Mutational analysis of a nanobody designed against a bacterial helix-turn-helix protein

The target is a bacterial helix-turn-helix domain-containing protein, or possibly one domain of it, with the sequence: MSVSENIEKWTNLKDVQEYLGVGRETLLQWISKRDMPAYKVGRRWMFKLSEVDEWIRSGGAADDTEKKGE

The starting nanobody, numbered sequentially along its chain like the target, is: QVQLVESGGGLVQAGGSLRLSCAASGYTSSINPMGWYRQAPGKERELVAGISRRGGVTYYADSVKGRFTISRDNAKNTVYLQMNSLKPEDTAVYYCAALSTRSSFKYYWGQGTQVTVSS

Co-folded model of the target and the binder:
């Protein structure tokens, strides 16, 4: 196989926060409750932005269930 | 509501360059990543490039790395795609997209601009 075949870079949690404009707790809830594609590498969450993008486009982040008040 | 208007598409010979622009209007304060997708006939729409609101995080599809550069001018609510060393396989309709964090994380889409690269 060609050695020039690229593997998508890993993106860390902080950079996903900046890319999407969302807080850390939101991402952690998406990972645990909405199956946001993420990979645990040691003690860190790592992401591929192409997978995150597809997950968002499929409606994974849609806030149809946000509770009002308490 | 966010409206996205693309411009800069056209016909160009292989090896040439084009610069796409996408101006966002409406409720743009909640827009975060903006990006470019493309769709050739008979193919799925693919993410080509994306950029965070502050410009510190970018994404490029492997097929365009080193040839395309995404940039953003927040004073104009505009994102750009500089496309260099164009190839016939870059021929597609290019769509601007923007993600709003206040609209249930919904993407807004432009109408698309045709890019045709001839040999």
């Amino acid at each position: 196989m060609s050695v020039s075949e690229n593997i998508e870079k890993w993106t860390n949690l902080k950079d996903v926060q900046e890319y999407l404009g969302v807080g850390r707790e939101t991402l952690l809830q998406w990972i645990s409750k909405r199956d946001m594609p993420a990979y645990k590498v040691g003690r860190r969450w790592m992401f591929k932005l192409s997978e995150v993008d597809e997950w968002i486009r499929s409606g994974g982040a849609a806030d149809d269930t946000e509770k009002k008040g308490e | 509501q966010v409206q996205l208007v693309e411009s800069g598409g056209g016909l160009v010979q292989a090896g040439g360059s084009l610069r796409l622009s996408c101006a966002a209007s409406g409720y743009t304060s909640s827009i975060n990543p903006m990006g470019w997708y493309r769709q050739a006939p008979g193919k799925e729409r693919e993410l080509v490039a994306g950029i965070s609101r502050r410009g510190g995080v970018t994404y490029y599809a492997d097929s365009v790395k080193g040839r395309f550069t995404i940039s953003r001018d927040n004073a104009k609510n505009t994102v750009y795609l500089q496309m260099n060393s164009l190839k016939p396989e870059d021929t597609a309709v290019y769509y601007c997209a923007a993600l709003s964090t206040r609209s249930s994380f919904k993407y807004y889409w432009g109408q698309g601009t045709q890019v045709t690269v001839s040999s």

All structures and outcomes described here are computed predictions, not experimental measurements.

The first round introduces F105Y into the nanobody's CDR3, and the variant scores far below the starting design. Phe105 rests against Val22, Trp30 and Ala61 of the target, whereas the tyrosine variant cannot be placed reliably. The added hydroxyl may be too polar or too bulky for this hydrophobic patch. The starting design remains the parent sequence, on which each variant is built until one scores above it.

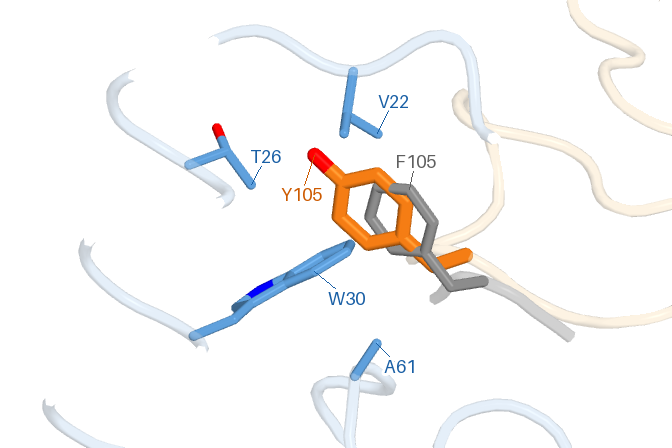
F105Y is shown with the old side chain in gray, the new one in orange, and target residues Val22, Thr26, Trp30 and Ala61 in blue. Only one of the repeated predictions is pictured each time, with dashes for its possible hydrogen bonds; the text counts only contacts that most of the models share.

With F105T, predicted binding is also greatly reduced, and no dependable complex emerges. Threonine is short and branched, and probably cannot cover the surface that the phenyl ring spans between the target's Val22 and Trp30.

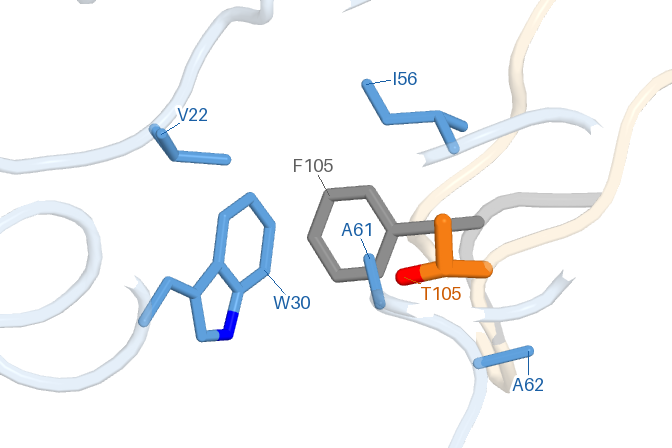
F105T is shown among target residues Val22, Trp30, Ile56, Ala61 and Ala62.

The CDR2 mutation S52I scores far below the parent sequence. The nanobody's Ser52 hydrogen-bonds to target Glu18 and fits against both that residue and Tyr19. Isoleucine has no hydroxyl and needs more room, and either difference could explain why the variant has no well-defined binding mode.

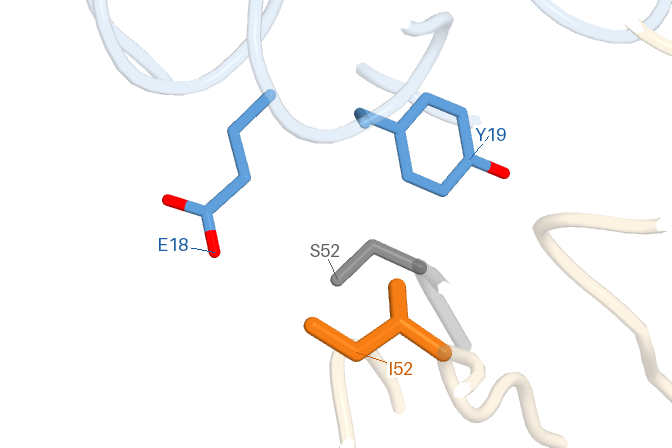
S52I is shown beside target Glu18 and Tyr19.

T58V, in the same loop, leaves predicted binding essentially unchanged. The backbone of Thr58 forms a hydrogen bond with target Lys9, while Val58 makes no consistent contact, which suggests that this bond contributes little. The mutation is not carried forward.

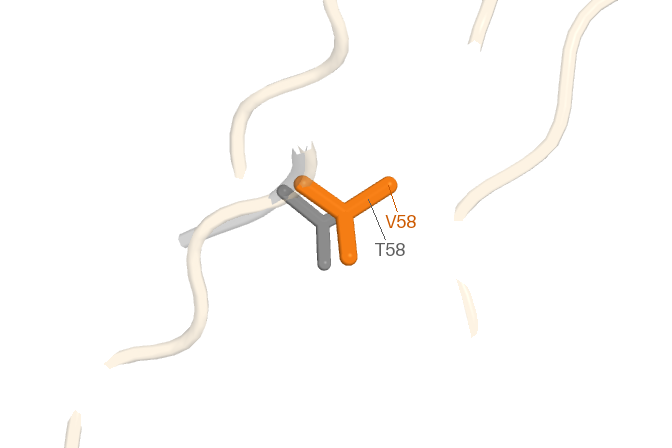
T58V is shown with no target residue near enough to be drawn.

The next round tests F105S, which sharply reduces predicted binding and leaves the nanobody's position uncertain. A small, polar serine offers little to replace the ring's contacts with target Val22, Trp30 and Ala61. Together with the tyrosine and threonine variants, this points to a site that prefers a large, wholly nonpolar side chain.

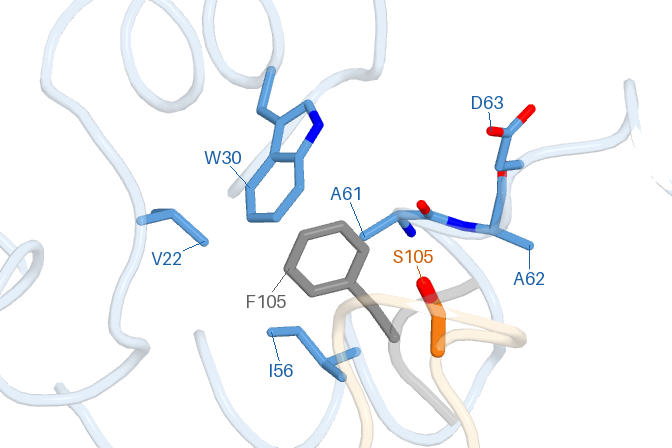
F105S is shown with target Val22, Trp30, Ile56 and Ala61 to Asp63.

The double mutation P33K/F105M scores far below the parent sequence. In the parent, Pro33 of CDR1 lies against target Tyr19 and Leu20, and Phe105 occupies its hydrophobic patch; the variant yields no trustworthy arrangement. Lysine brings a charge to a largely nonpolar contact, and methionine, though hydrophobic, lacks a flat aromatic face. Either could be responsible.

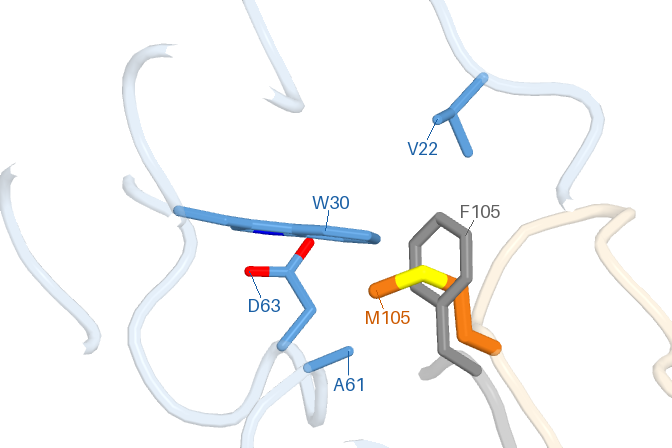
F105M is shown with target Val22, Trp30, Ala61 and Asp63, with the variant superimposed on the parent's pose.

For S52E/S104V, predicted binding is again much reduced, and the complex is poorly defined. Glutamate at nanobody position 52 replaces a hydrogen-bond donor to target Glu18 with a like charge, making repulsion plausible. Ser104 of CDR3 contacts target Ala62 in the parent, but the effect of valine there cannot be separated from that of the glutamate.

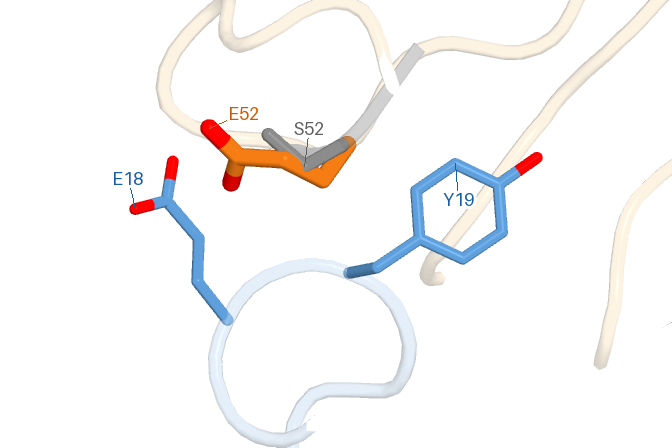
S52E is overlaid on the parent's pose beside target Glu18 and Tyr19.

Y107F, in CDR3, scores below the parent sequence, though by less than the earlier losses. Phe107 keeps the ring's contacts with target Ile56 and Arg57 but loses the hydrogen bond to target Asp53. Because the two side chains differ only by a hydroxyl, this bond to the carboxylate is the likely source of tyrosine's advantage, and Tyr107 is retained.

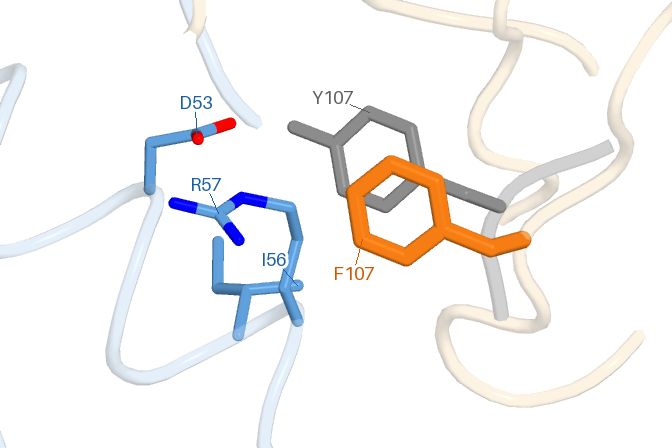
Y107F is shown with target Asp53, Ile56 and Arg57.

Combining two CDR3 mutations as L99R/S104L greatly reduces predicted binding. The parent's Leu99 and Ser104 touch target Ile56 and Ala62, respectively, while the variant has no reliable placement. A charged arginine may be poorly accommodated at the nonpolar Leu99 site, although this round does not isolate it from the leucine at position 104.

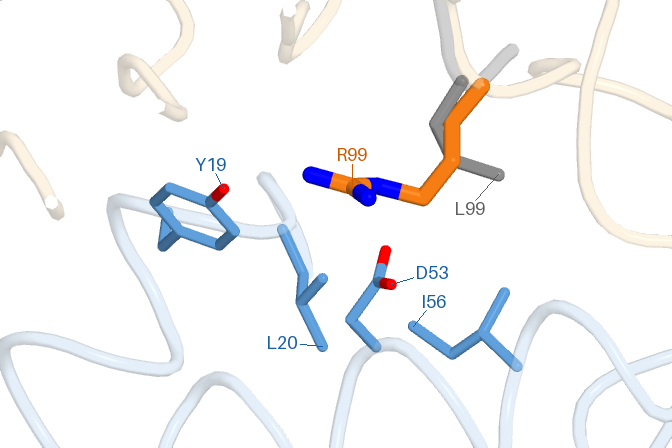
L99R is overlaid on the parent's pose among target Tyr19, Leu20, Asp53 and Ile56.

With S104N alone, predicted binding is improved. Asn104 preserves the contact with target Ala62 and adds a hydrogen bond to the backbone of target Asp63. Its amide reaches farther than the serine hydroxyl, which probably lets it engage this loop, where backbone groups are not tied up in a helix. The S104N variant becomes the parent sequence.

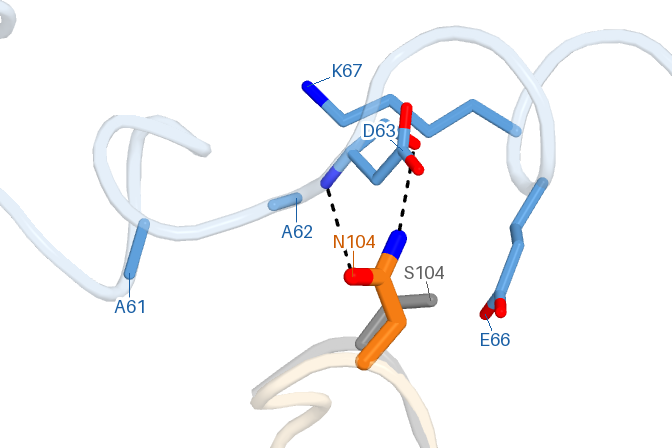
S104N is shown with target Ala61, Ala62, Asp63, Glu66 and Lys67.

On this background, L99G scores far below the parent sequence. Glycine removes the side chain that meets target Ile56, and no convincing complex is predicted. The mutation may leave a gap in the hydrophobic interface, and it could also make the base of CDR3 more flexible.

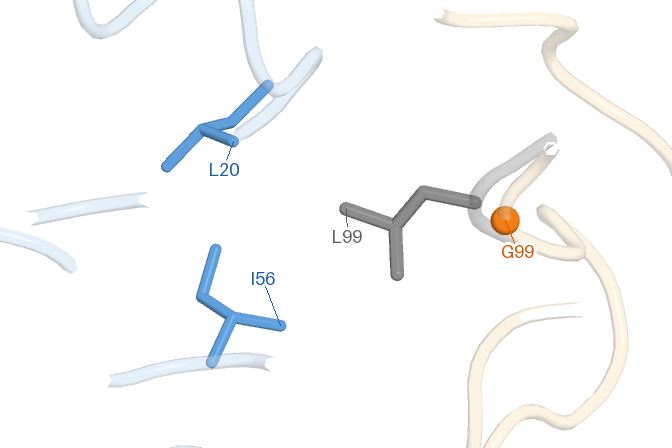
L99G is superimposed on the parent's pose near target Leu20 and Ile56.

The CDR2 pair G55D/G56V brings a large reduction in predicted binding. In the parent, Gly55 only grazes target Glu18, while Gly56 hydrogen-bonds to it through the backbone; the variant's contacts cannot be assigned with confidence. Aspartate would put another negative charge near that glutamate, and valine may resist a turn conformation that glycine adopts easily. The two effects cannot be told apart here.

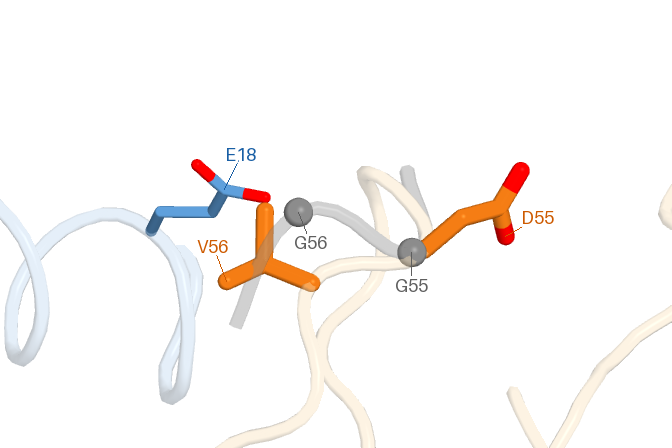
G55D/G56V is overlaid on the parent's pose beside target Glu18.

P33M scores about level with the parent sequence. Met33 keeps the contact with target Tyr19 but not that with Leu20. Elsewhere, the nanobody's Tyr59 gains a contact with target Tyr19, and its Val57 loses a backbone hydrogen bond to target Glu18. These shifts may offset one another. Proline does not appear essential here, but it stays in the parent.

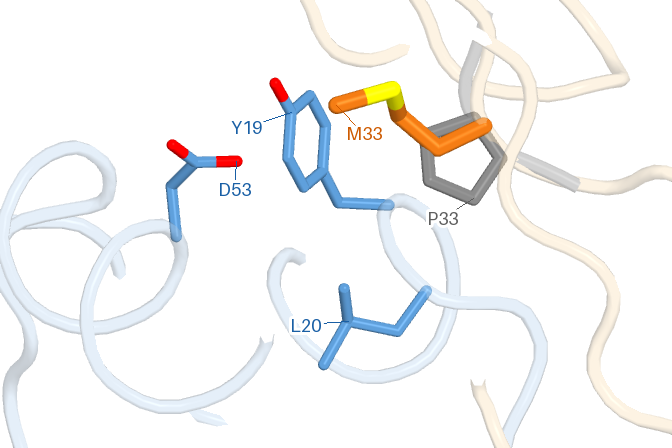
P33M is shown with target Tyr19, Leu20 and Asp53.

N32Q/L99M, spanning CDR1 and CDR3, scores above the parent sequence. Gln32 lies against target Leu20 and Gly21, as Asn32 does, whereas Met99 contacts target Leu20 in place of Ile56. Unlike arginine or glycine, methionine preserves nonpolar bulk without adding charge, and its flexible chain may fit the site more comfortably than leucine. Neither mutation is tested alone, so the gain belongs to the pair, and both join S104N in the parent sequence.

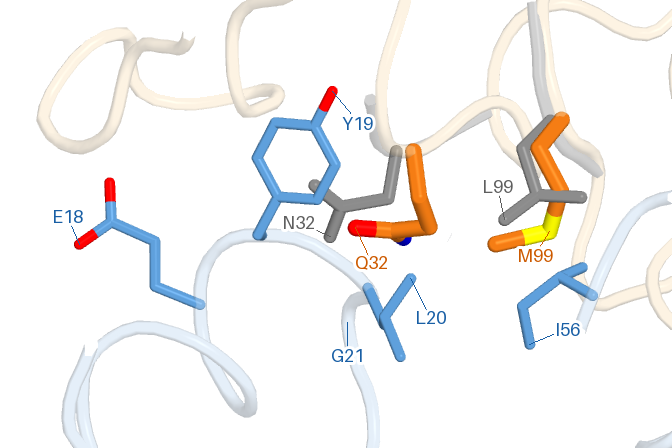
N32Q/L99M is shown with target Glu18, Tyr19, Leu20, Gly21 and Ile56.

After R54S in CDR2, predicted binding is effectively unchanged. Arg54 makes only marginal contact with target Glu18, and Ser54 forms a hydrogen bond to it. The contacts do not explain why the new bond brings no gain, and the mutation is not kept.

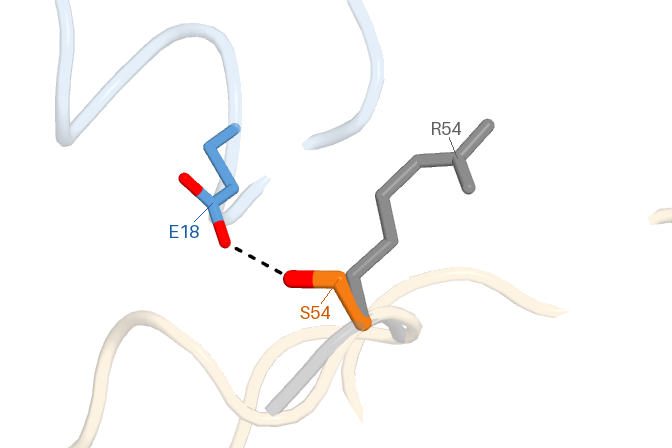
R54S is shown beside target Glu18.

The CDR2 mutation V57S scores far below the parent sequence. Val57 nestles against Asp15, Glu18 and Tyr19 on a target helix, whereas the serine variant has no clear docking position. Although two of those residues are acidic, their methylene groups and the tyrosine ring offer a nonpolar surface that valine probably covers better than serine can.

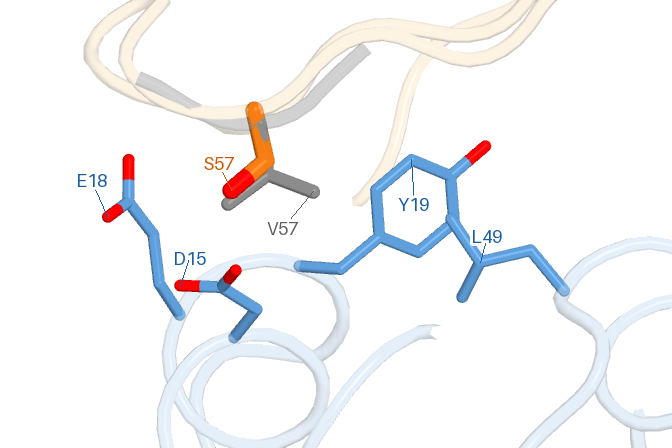
V57S is superimposed on the parent's pose with target Asp15, Glu18, Tyr19 and Leu49.

The best design overall carries N32Q/L99M/S104N. It scores far above the starting nanobody, and its interface is predicted with moderate confidence. Its sequence is: QVQLVESGGGLVQAGGSLRLSCAASGYTSSIQPMGWYRQAPGKERELVAGISRRGGVTYYADSVKGRFTISRDNAKNTVYLQMNSLKPEDTAVYYCAAMSTRSNFKYYWGQGTQVTVSS

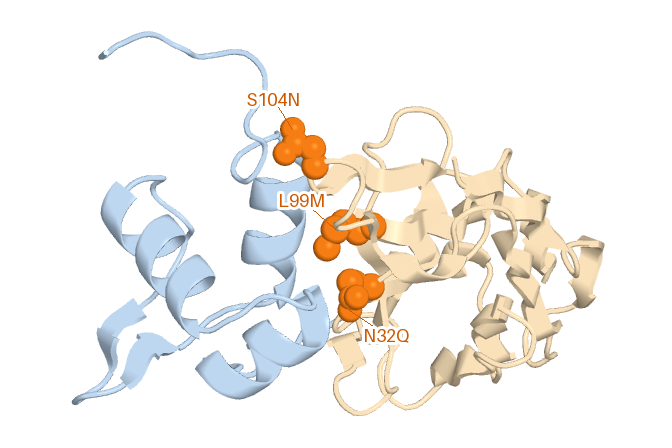
The whole final complex is shown with the target in pale blue, the nanobody in pale orange and the side chains of N32Q/L99M/S104N as orange spheres.

Against this target, the predictions favor a CDR3 that combines hydrophobic contacts with well-placed hydrogen bonds. Phenylalanine is preferred at nanobody position 105, facing target Val22, Trp30 and Ala61, where even tyrosine is poorly tolerated. Position 99 calls for a sizeable nonpolar side chain, and the best result pairs methionine there with glutamine at position 32, both touching target Leu20. Tyrosine at 107 supplies a hydroxyl for target Asp53, and asparagine at 104 reaches the backbone of target Asp63. The framework residues Tyr37, Leu47 and Trp109 also meet the target helix bearing Asp53 and Arg57, although their importance is untested.

In CDR2, which faces target Glu18 and Tyr19, the predictions favor a small hydrogen-bonding serine at 52, a nonpolar valine at 57 and retention of the glycine pair at 55 and 56. Nanobody positions 33, 54 and 58 each tolerate a substitution without benefit. The changes to avoid are those that strip nonpolar bulk from positions 57, 99 or 105, replace Ser52 with a bulky residue, or remove the hydroxyl of Tyr107. Acidic residues near target Glu18 and basic ones near target Leu20 and Ile56 also appear unfavorable, though that evidence comes only from double mutations.